# A nanobody on the loops of an archaeal leucine-rich repeat protein

The surface covered by this nanobody was a patch of loops on a leucine-rich repeat domain-containing protein from Archaea. It offered tyrosine rings, small polar side chains, exposed backbone and a few charges. None of the binders described here was made or assayed, and both their structures and their outcomes were computed.

Target sequence: MELVTYRGEQISKQEAYALWKIEEQINEVPEFIIEGHQVVRLNLANASLHDLKLLTPLTHLKKLHLRYTAVDDLSPLTPLTNLQELHLGGTSVSDISPLRELKQLRYLGLRYTYVSDVAPLKDLPHLELVDLVGTMVPKRDAKLDELRSKGVEVII

Starting nanobody: QVQLVESGGGLVQPGGSLRLSCAASGSSGRLRKTGWYRQAPGEQRESVASMDAEGKAGYADSVKGRFTISRDNAKNTVALQMNSLKPEDTAVYYCHAIYRIDGRNLDYWGQGTQVTVSS

A model of the two together, with the target as the first chain:
């Protein structure tokens, strides 16, 4: 694995390049954590980020914070299959069908988004908590009871 | 300190229309999200319509096609046009806003305005 230096850290060349592209889009240094020279946590909350395709090389990500960014298309997240925590509150997300592919998810924050349909979450085997405060999901939606029956904590 | 004041509520017959308005004052921060919630007696507060800082709107399924949210940045107001009203729309309607102030995202709520749809 070829390593390069990005902002004082030794990171795999592919992931360092991705961080440089993200820095260019958001016009600031992204907040990240590495393990074994791989990016495992990325915090872009409140950043001027709109293109999630820039994140696709970061396949080792376990935790991703995107609160109050301008993101809405989640399809670029489908290759990030190691994600355990995803925080999308305050974004304009409405379609969470791509999250069906993220089988490692444990925590999902969706507060103050336009999400109205949680069906994509029904088969996520490790989901522990979903935050739906201020979404368009009806509080008496039967799909919420299905999630709860599988041990998912639903905050609404 | 941000204060939100709703107006425009009232009594209307089924099929009628109302326009709610929410005036914000005291804001020194950046508006991140704004919208309308409602609460019927004995029910929990539910989201009705919202709009982000870029003007993208979202609606609860129960009001799509009947309600329209709009914003006037010069007047620092947000409005909800409610058409084809039904008895099920009877509730107290609350203005909500999230502002980023000093690096924090803070929620603000109005005191509410009553909408009653009755024959």
């Amino acid at each position: 694995m070829e390593l390069v230096t990005y902002r004082g850290e030794q990171i795999s060349k592919q992931e360092a390049y991705a961080l440089w592209k993200i820095e260019e889009q958001i016009n600031e240094v992204p907040e990240f954590i590495i393990e074994g020279h791989q990016v495992v946590r990325l915090n872009l909350a409140n950043a001027s980020l709109h293109d999630l395709k820039l994140l696709t090389p970061l396949t080792h990500l376990k935790k991703l914070h995107l609160r109050y960014t301008a993101v809405d298309d989640l399809s670029p997240l489908t290759p990030l299959t190691n994600l355990q925590e995803l925080h999308l509150g305050g974004t304009s997300v409405s379609d969470i069908s791509p999250l069906r592919e993220l089988k490692q998810l444990r925590y999902l924050g969706l507060r103050y988004t336009y999400v109205s349909d949680v069906a994509p979450l029904k088969d996520l085997p490790h989901l522990e908590l979903v935050d739906l405060v201020g979404t368009m999901v009806p509080k008496r939606d039967a799909k919420l009871d299905e999630l709860r029956s599988k041990g998912v904590e639903v905050i609404i | 300190q941000v204060q939100l004041v709703e107006s425009g509520g009232g009594l209307v017959q089924p099929g009628g229309s109302l326009r709610l308005s929410c005036a914000a004052s005291g804001s020194s921060g950046r508006l991140r999200k704004t919208g309308w919630y409602r609460q019927a007696p004995g029910e929990q507060r539910e989201s009705v319509a919202s709009m982000d800082a870029e003007g993208k709107a979202g609606y609860a399924d129960s009001v799509k096609g009947r309600f329209t949210i709009s914003r006037d940045n010069a007047k620092n107001t947000v409005a909800l046009q409610m058409n084809s009203l039904k008895p099920e729309d009877t509730a107290v309607y609350y203005c909500h806003a999230i502002y980023r102030i000093d690096g924090r995202n803070l929620d603000y709520w109005g005191q509410g305005t009553q909408v009653t749809v009755s024959s």

Numbering ran sequentially along each chain, not by an antibody scheme. At the start, the binder's CDR1 and CDR3 loops met target Asn46, Tyr68 and Tyr112, and CDR1 also reached Tyr114. CDR2 lay against target Asp72, Ser92 and Tyr114, while the framework touched target Gly134, Lys139 and Arg140.

## Around target Tyr112 and Tyr114

The first trial changed binder Asp107, a CDR3 residue hydrogen-bonded to target Tyr112, to Glu. The variant ranked far better than the start and became the running best. Glu107 made the same kind of bond, so the contacts alone did not explain the gain. Its extra methylene may have let the carboxylate reach the tyrosine more comfortably.

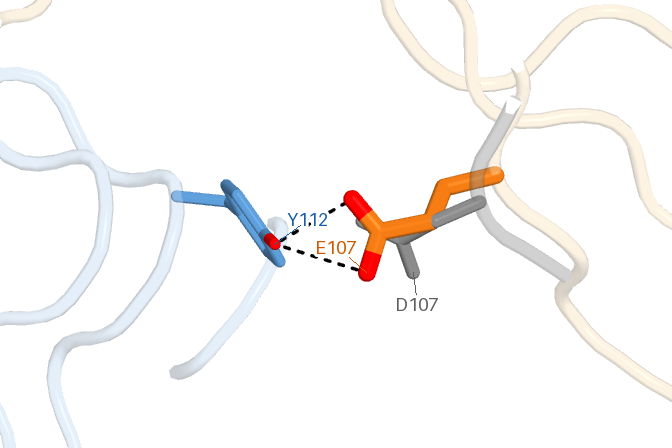
Asp107 to Glu beside target Tyr112, with the old side chain gray, the new one orange and the target blue. Each close-up shows one of several predicted models, with close polar atoms joined by dashes; the discussion ignores those that don't recur across predictions.

In CDR1, Lys33 hydrogen-bonded to the backbone of target Thr91 and Tyr112 and rested against Tyr114. Mutating it to Arg left the ranking about level, and the running best kept Lys. Arginine preserved those contacts, added packing with Tyr112 and bonded to Tyr114, but binder Ser50 lost its packing on Tyr114, perhaps offsetting the gains.

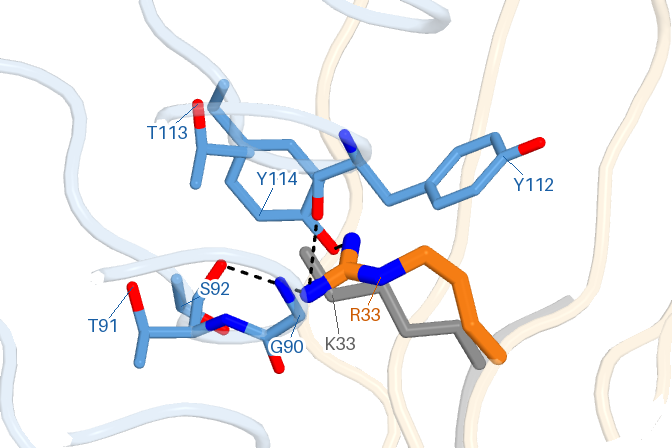
Lys33 to Arg among target Thr91, Tyr112, Tyr114 and their neighbors.

Next, Met51 of CDR2, which only grazed target Tyr114, became Tyr. This design ranked far worse and was discarded. It could not be placed reliably on the target, and so marginal an original contact offered no explanation.

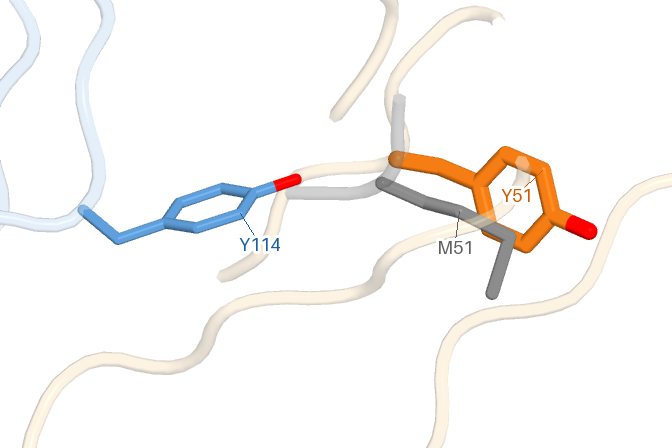
Met51 to Tyr near target Tyr114.

One trial paired Ala57 to Leu with Glu107 to Phe. The binder's alanine had just brushed target Tyr114, and its glutamate had bonded to Tyr112. The pair ranked far worse than the running best, with no dependable binding geometry. Phenylalanine could not have supplied the hydrogen bond, although the larger leucine may also have been responsible.

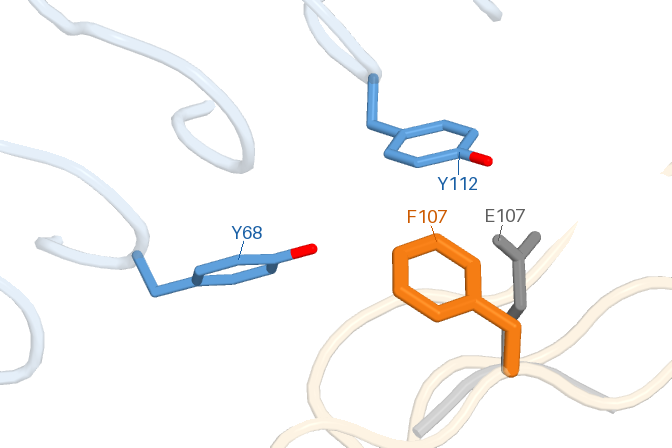
Glu107 to Phe, laid onto the earlier design's pose, with target Tyr68 and Tyr112.

## CDR1 and CDR3 across the tyrosines

Binder Arg32 hydrogen-bonded to target Asn46 and to the backbone of Tyr68, against which it also packed. With Arg32 changed to Lys, the design ranked worse. Lysine held on to Tyr68 but lost Asn46, suggesting that the broad guanidinium group bridged the two sites as a single amine could not.

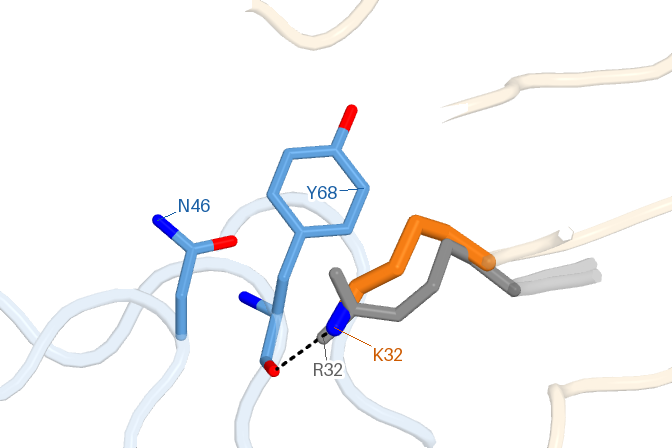
Arg32 to Lys with target Asn46 and Tyr68.

Lys33 to Arg was then combined with Thr34 to Val. The binder's lysine had engaged target Thr91, Tyr112 and Tyr114, whereas its threonine had no lasting contact. The combination ranked better, and both mutations entered the running best. Arg33 bonded to the backbone of target Gly90, Thr91 and Tyr112, packed against Tyr112 and Tyr114, and bonded to Tyr114, while binder Ser50 again lost its packing. Since arginine alone had been neutral, Val34 made the difference in this pairing. It had no steady target contact either, so it may have acted by settling the loop.

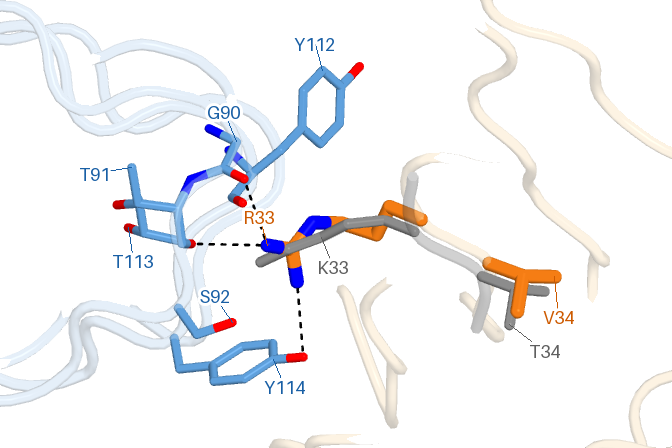
Lys33 to Arg and Thr34 to Val, with target Gly90 through Ser92 and Tyr112 through Tyr114.

The following trial joined Arg32 to Lys with Glu107 to Asp. Binder Arg32 had bridged target Asn46 and Tyr68, and Glu107 by now both bonded to and leaned on Tyr112. The result ranked worse than the running best. Lys32 retained only packing on Tyr68, and Asp107 scarcely reached Tyr112. Given the earlier single mutations, both shorter side chains probably contributed.

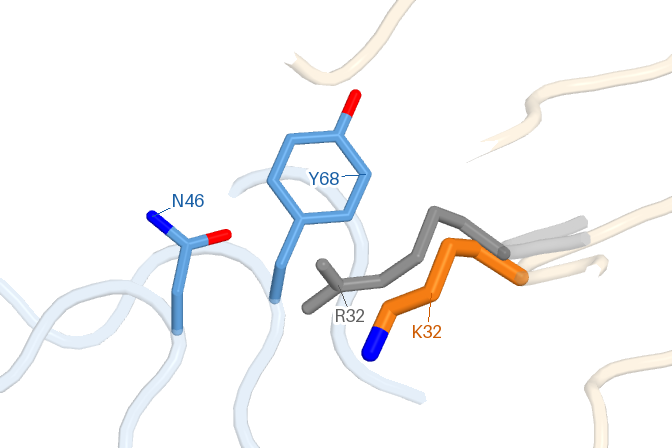
Arg32 to Lys beside target Asn46 and Tyr68.

Arg32 to His was tried with His96 to Phe, altering the binder's bridge between target Asn46 and Tyr68 and a CDR3 residue that lay against Tyr112. A worse ranking followed, and neither was kept. His32 packed on Tyr68 and found the backbone of target Gly90 but missed Asn46, while Phe96 stayed against Tyr112. Losing Asn46 was a plausible cause, as with lysine, though the two mutations were not separated.

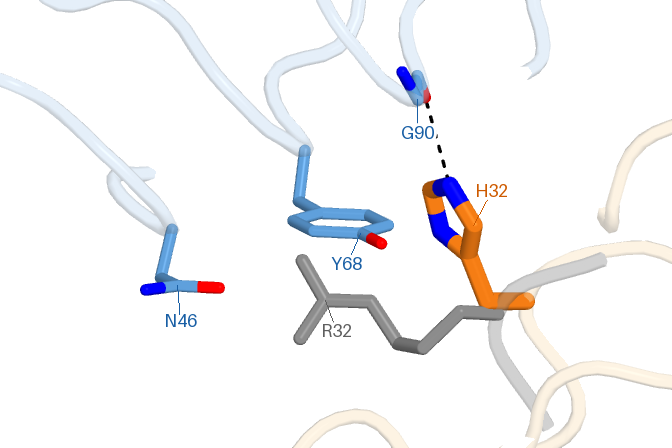
Arg32 to His with target Asn46, Tyr68 and Gly90.

In CDR3, Asn105 bonded to target Asn46 and sat against Tyr68. Its mutation to Trp ranked far worse than the running best. Tryptophan kept both interactions and even added packing on Asn46, so the contacts did not account for the fall. The bulky indole may have been hard for the loop to accommodate.

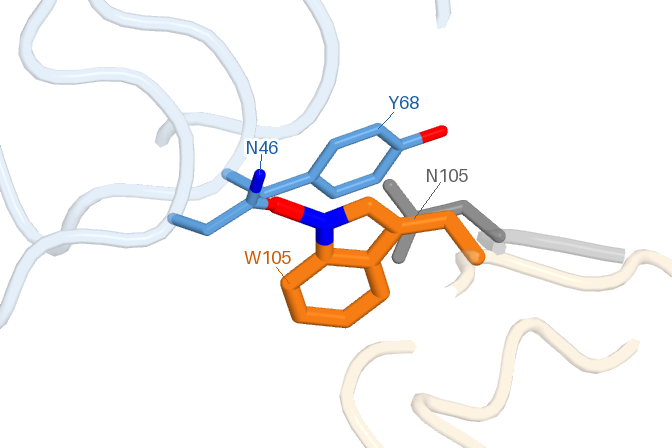
Asn105 to Trp next to target Asn46 and Tyr68.

## CDR2 and the neighboring loops

Arg33 to His came together with Gly58 to Glu. Binder Arg33 had engaged the target backbone along with Tyr112 and Tyr114, and Gly58 had lain at the fringe of target Tyr114 and Met136. The variant ranked far worse and was dropped. No convincing complex emerged. Histidine was probably too short to replace arginine's network, and glutamate may have crowded a position that had carried no side chain.

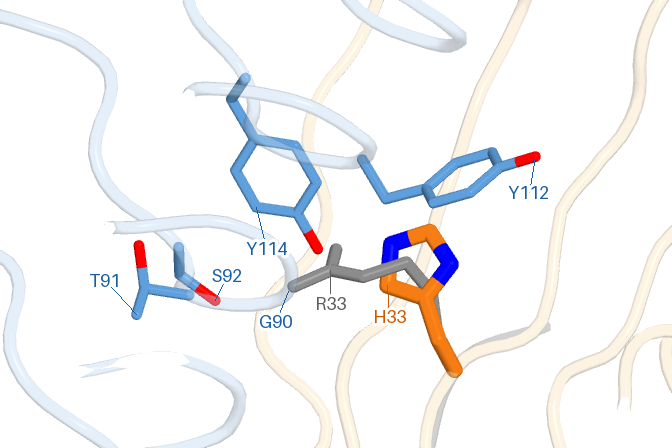
Arg33 to His, laid onto the earlier design's pose, with target Gly90, Thr91, Tyr112 and Tyr114.

Another trial combined Met51 to Tyr with Asn105 to Asp. The binder's methionine had skimmed target Tyr114, and its asparagine had contacted Asn46 and Tyr68. This design ranked better and became the running best. Tyr51 still hardly met Tyr114, and Asp105 packed on Tyr68 without the bond to Asn46.

Elsewhere, binder Asp52 gained a hydrogen bond and packing with target Tyr114, and binder Glu54 settled against target Ala70. In exchange, binder Arg32 lost its bond to the Tyr68 backbone, and binder Lys56 and Ile98 stopped packing on target Ser92 and Tyr68, respectively. A small shift of the interface may have brought the benefit. Tyr51 alone had ranked far worse in an earlier design, so its effect apparently depended on the surrounding sequence.

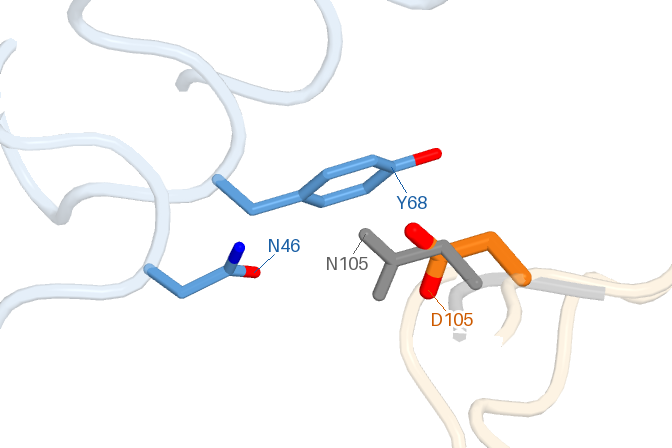
Asn105 to Asp with target Asn46 and Tyr68.

Adjacent CDR2 residues were changed next, Tyr51 to Lys and Asp52 to Gln. Tyr51 had been marginal to target Tyr114, whereas Asp52 had bonded to Ser92 and held Tyr114 through side chain and backbone. The pair ranked far worse than the running best. Lys51 remained marginal. Gln52 gave up Ser92 and bonded to the backbone of target Thr91 and Tyr112, while binder Arg33 lost its bonds to those sites and to Tyr114. Glutamine seemed to compete for arginine's partners, though Lys51 may have added to the cost.

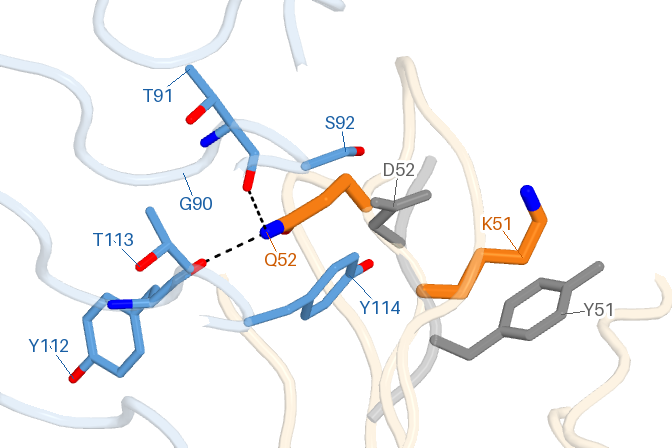
Asp52 to Gln and Tyr51 to Lys, with target Thr91, Ser92, Tyr112, Tyr114 and their neighbors.

Binder Arg33, still bonded to the backbone of target Thr91 and Tyr112 and in close contact with Tyr114, was mutated alone to Leu. The ranking was far worse, and the nanobody had no well-defined placement. Leucine's side chain could donate no hydrogen bonds, which suggested that hydrophobic packing was not enough here.

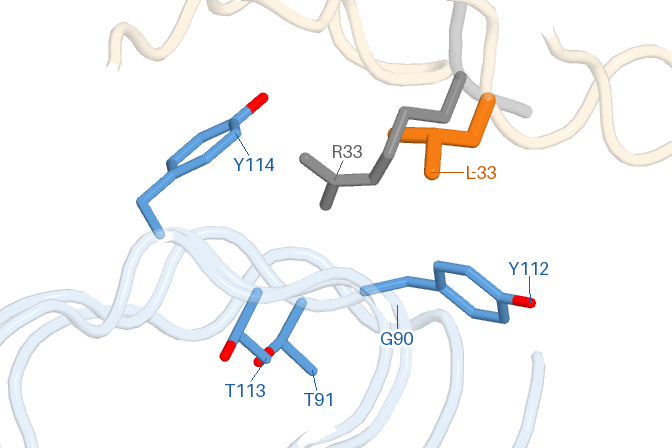
Arg33 to Leu among target Gly90, Thr91, Tyr112 and Tyr114.

Asp52 to Gln was also paired with Asp105 to Ile. Of these binder aspartates, the former had held target Ser92 and Tyr114, and the latter had rested on Tyr68. Against the running best, the variant ranked far worse. Ile105 stayed on Tyr68, binder Arg32 and Ile98 regained contacts there, and binder Arg100 packed on target Asn46. However, Gln52 bonded to the backbone of target Gly90, Thr91 and Tyr112, and binder Arg33 let go of Thr91 and Tyr114. The recurrence supported competition between positions 52 and 33 without isolating it.

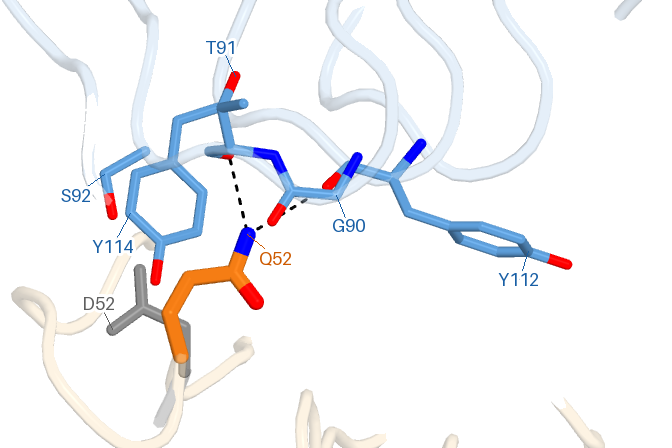
Asp52 to Gln with target Gly90, Thr91, Ser92, Tyr112 and Tyr114.

Ser50 to Asn accompanied Asp52 to Tyr. Binder Ser50 had made only glancing contact with target Tyr114 and Met136, while Asp52 had bonded to Ser92 and Tyr114. These mutations ranked far worse and were set aside. The nanobody sat differently, with Asn50 brushing Tyr114 and Tyr52 lying on target Tyr68, Thr69 and Ala70 while bonding to Ser92 and the Gly90 backbone. The ring may not have fitted the space that aspartate had occupied.

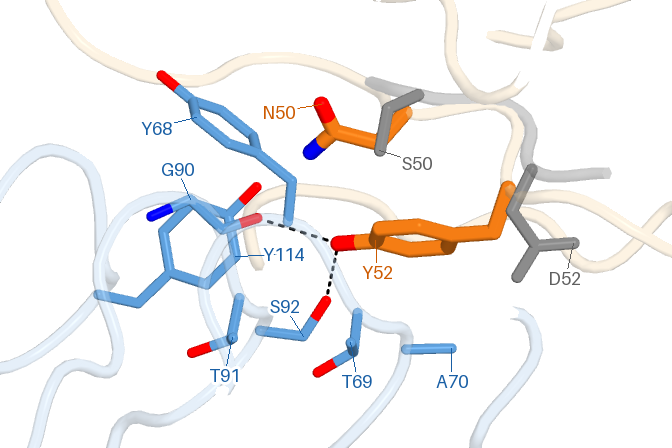
Asp52 to Tyr and Ser50 to Asn, with the old binder laid onto the new pose, near target Tyr68, Ala70, Gly90, Ser92 and Tyr114.

## Toward target Asp72, Met136 and Asn46

Binder Lys56 formed a salt bridge with target Asp72 and a backbone hydrogen bond to Tyr114, and binder Tyr59 lightly touched target Met136. Changing Lys56 to Leu and Tyr59 to Arg gave a design that ranked far worse than the running best. Its position on the target was uncertain. Removing the charge pair was a likely cause, but Arg59 could not be excluded.

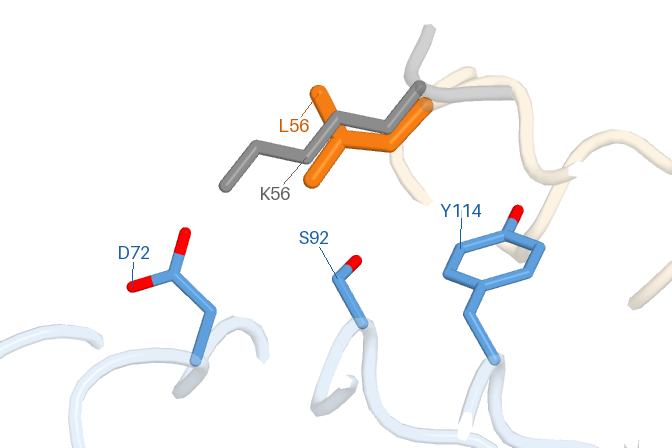
Lys56 to Leu, laid onto the earlier design's pose, with target Asp72, Ser92 and Tyr114.

Lys56 to Ala with Gly58 to Ile altered the same partner of target Asp72, along with the binder glycine near Tyr114 and Met136. This variant too ranked far worse and lacked a reliable pose. Both replacements of Lys56 had removed its charge, and both of Gly58 had added bulk, so either explanation remained open.

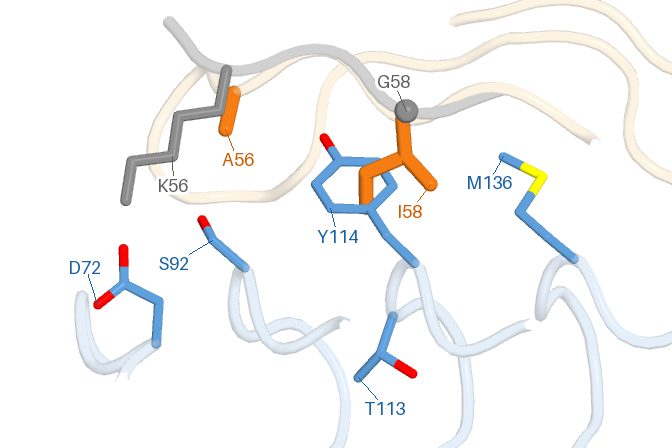
Lys56 to Ala and Gly58 to Ile, laid onto the earlier design's pose, with target Asp72, Tyr114 and Met136.

Tyr51 to Met and Arg100 to Leu changed binder residues in faint contact with target Tyr114 and Asn46, respectively. The design ranked worse and was not adopted. Met51 stayed peripheral, and Leu100 had no persistent contact. Binder Lys56 gained contacts with target Ser92 and Tyr114, while binder Glu54 left Ala70. Because that Ala70 contact had arrived with Tyr51, position 51 may have influenced how CDR2 sat, although the loss of Arg100 could also have mattered.

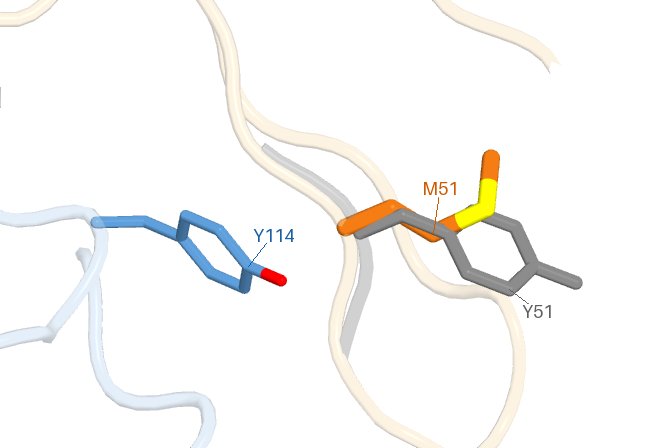
Tyr51 to Met near target Tyr114.

## The whole interface

The overall best design carried Lys33 to Arg, Thr34 to Val, Met51 to Tyr, Asn105 to Asp and Asp107 to Glu. It ranked far better than the start, and its interface was predicted with confidence.

Final nanobody: QVQLVESGGGLVQPGGSLRLSCAASGSSGRLRRVGWYRQAPGEQRESVASYDAEGKAGYADSVKGRFTISRDNAKNTVALQMNSLKPEDTAVYYCHAIYRIDGRDLEYWGQGTQVTVSS

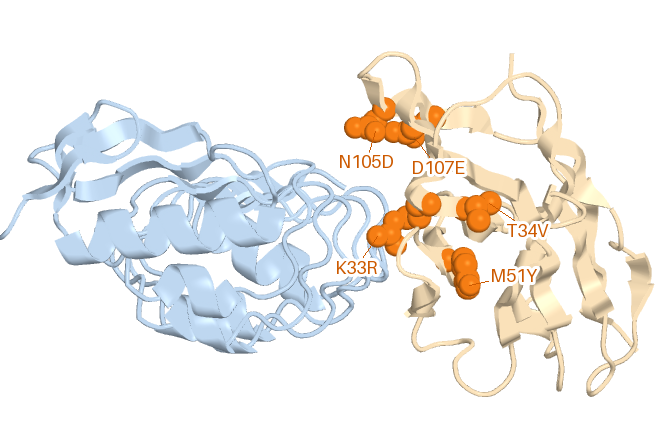
The final complex, with the target pale blue, the binder pale orange and the side chains that differed from the start as orange spheres.

The predictions favored polar side chains of well-matched length around the target's tyrosines. On the binder, these were Arg32 spanning target Asn46 and Tyr68, Glu107 reaching Tyr112, and Arg33, paired with Val34, engaging Tyr114 and the backbone of Thr91 and Tyr112. In CDR2 they favored a compact Asp52 at target Ser92 and Tyr114 and, on the evidence of paired mutations, a positive Lys56 opposite Asp72. Binder His96 and Ile98 supplied packing on Tyr112, and framework residues 43 to 45 met target Lys139 and Arg140. Binder Tyr51 and Asp105 were favored as a pair.

The predictions disfavored shorter side chains at binder positions 32 and 107, leucine at 33 and tryptophan at 105. Less certainly, they disfavored larger residues at 52 and 58 and a neutral one at 56. Added contacts did not by themselves improve predicted binding, and designs that gained them at the expense of Arg33's hydrogen bonds ranked far worse.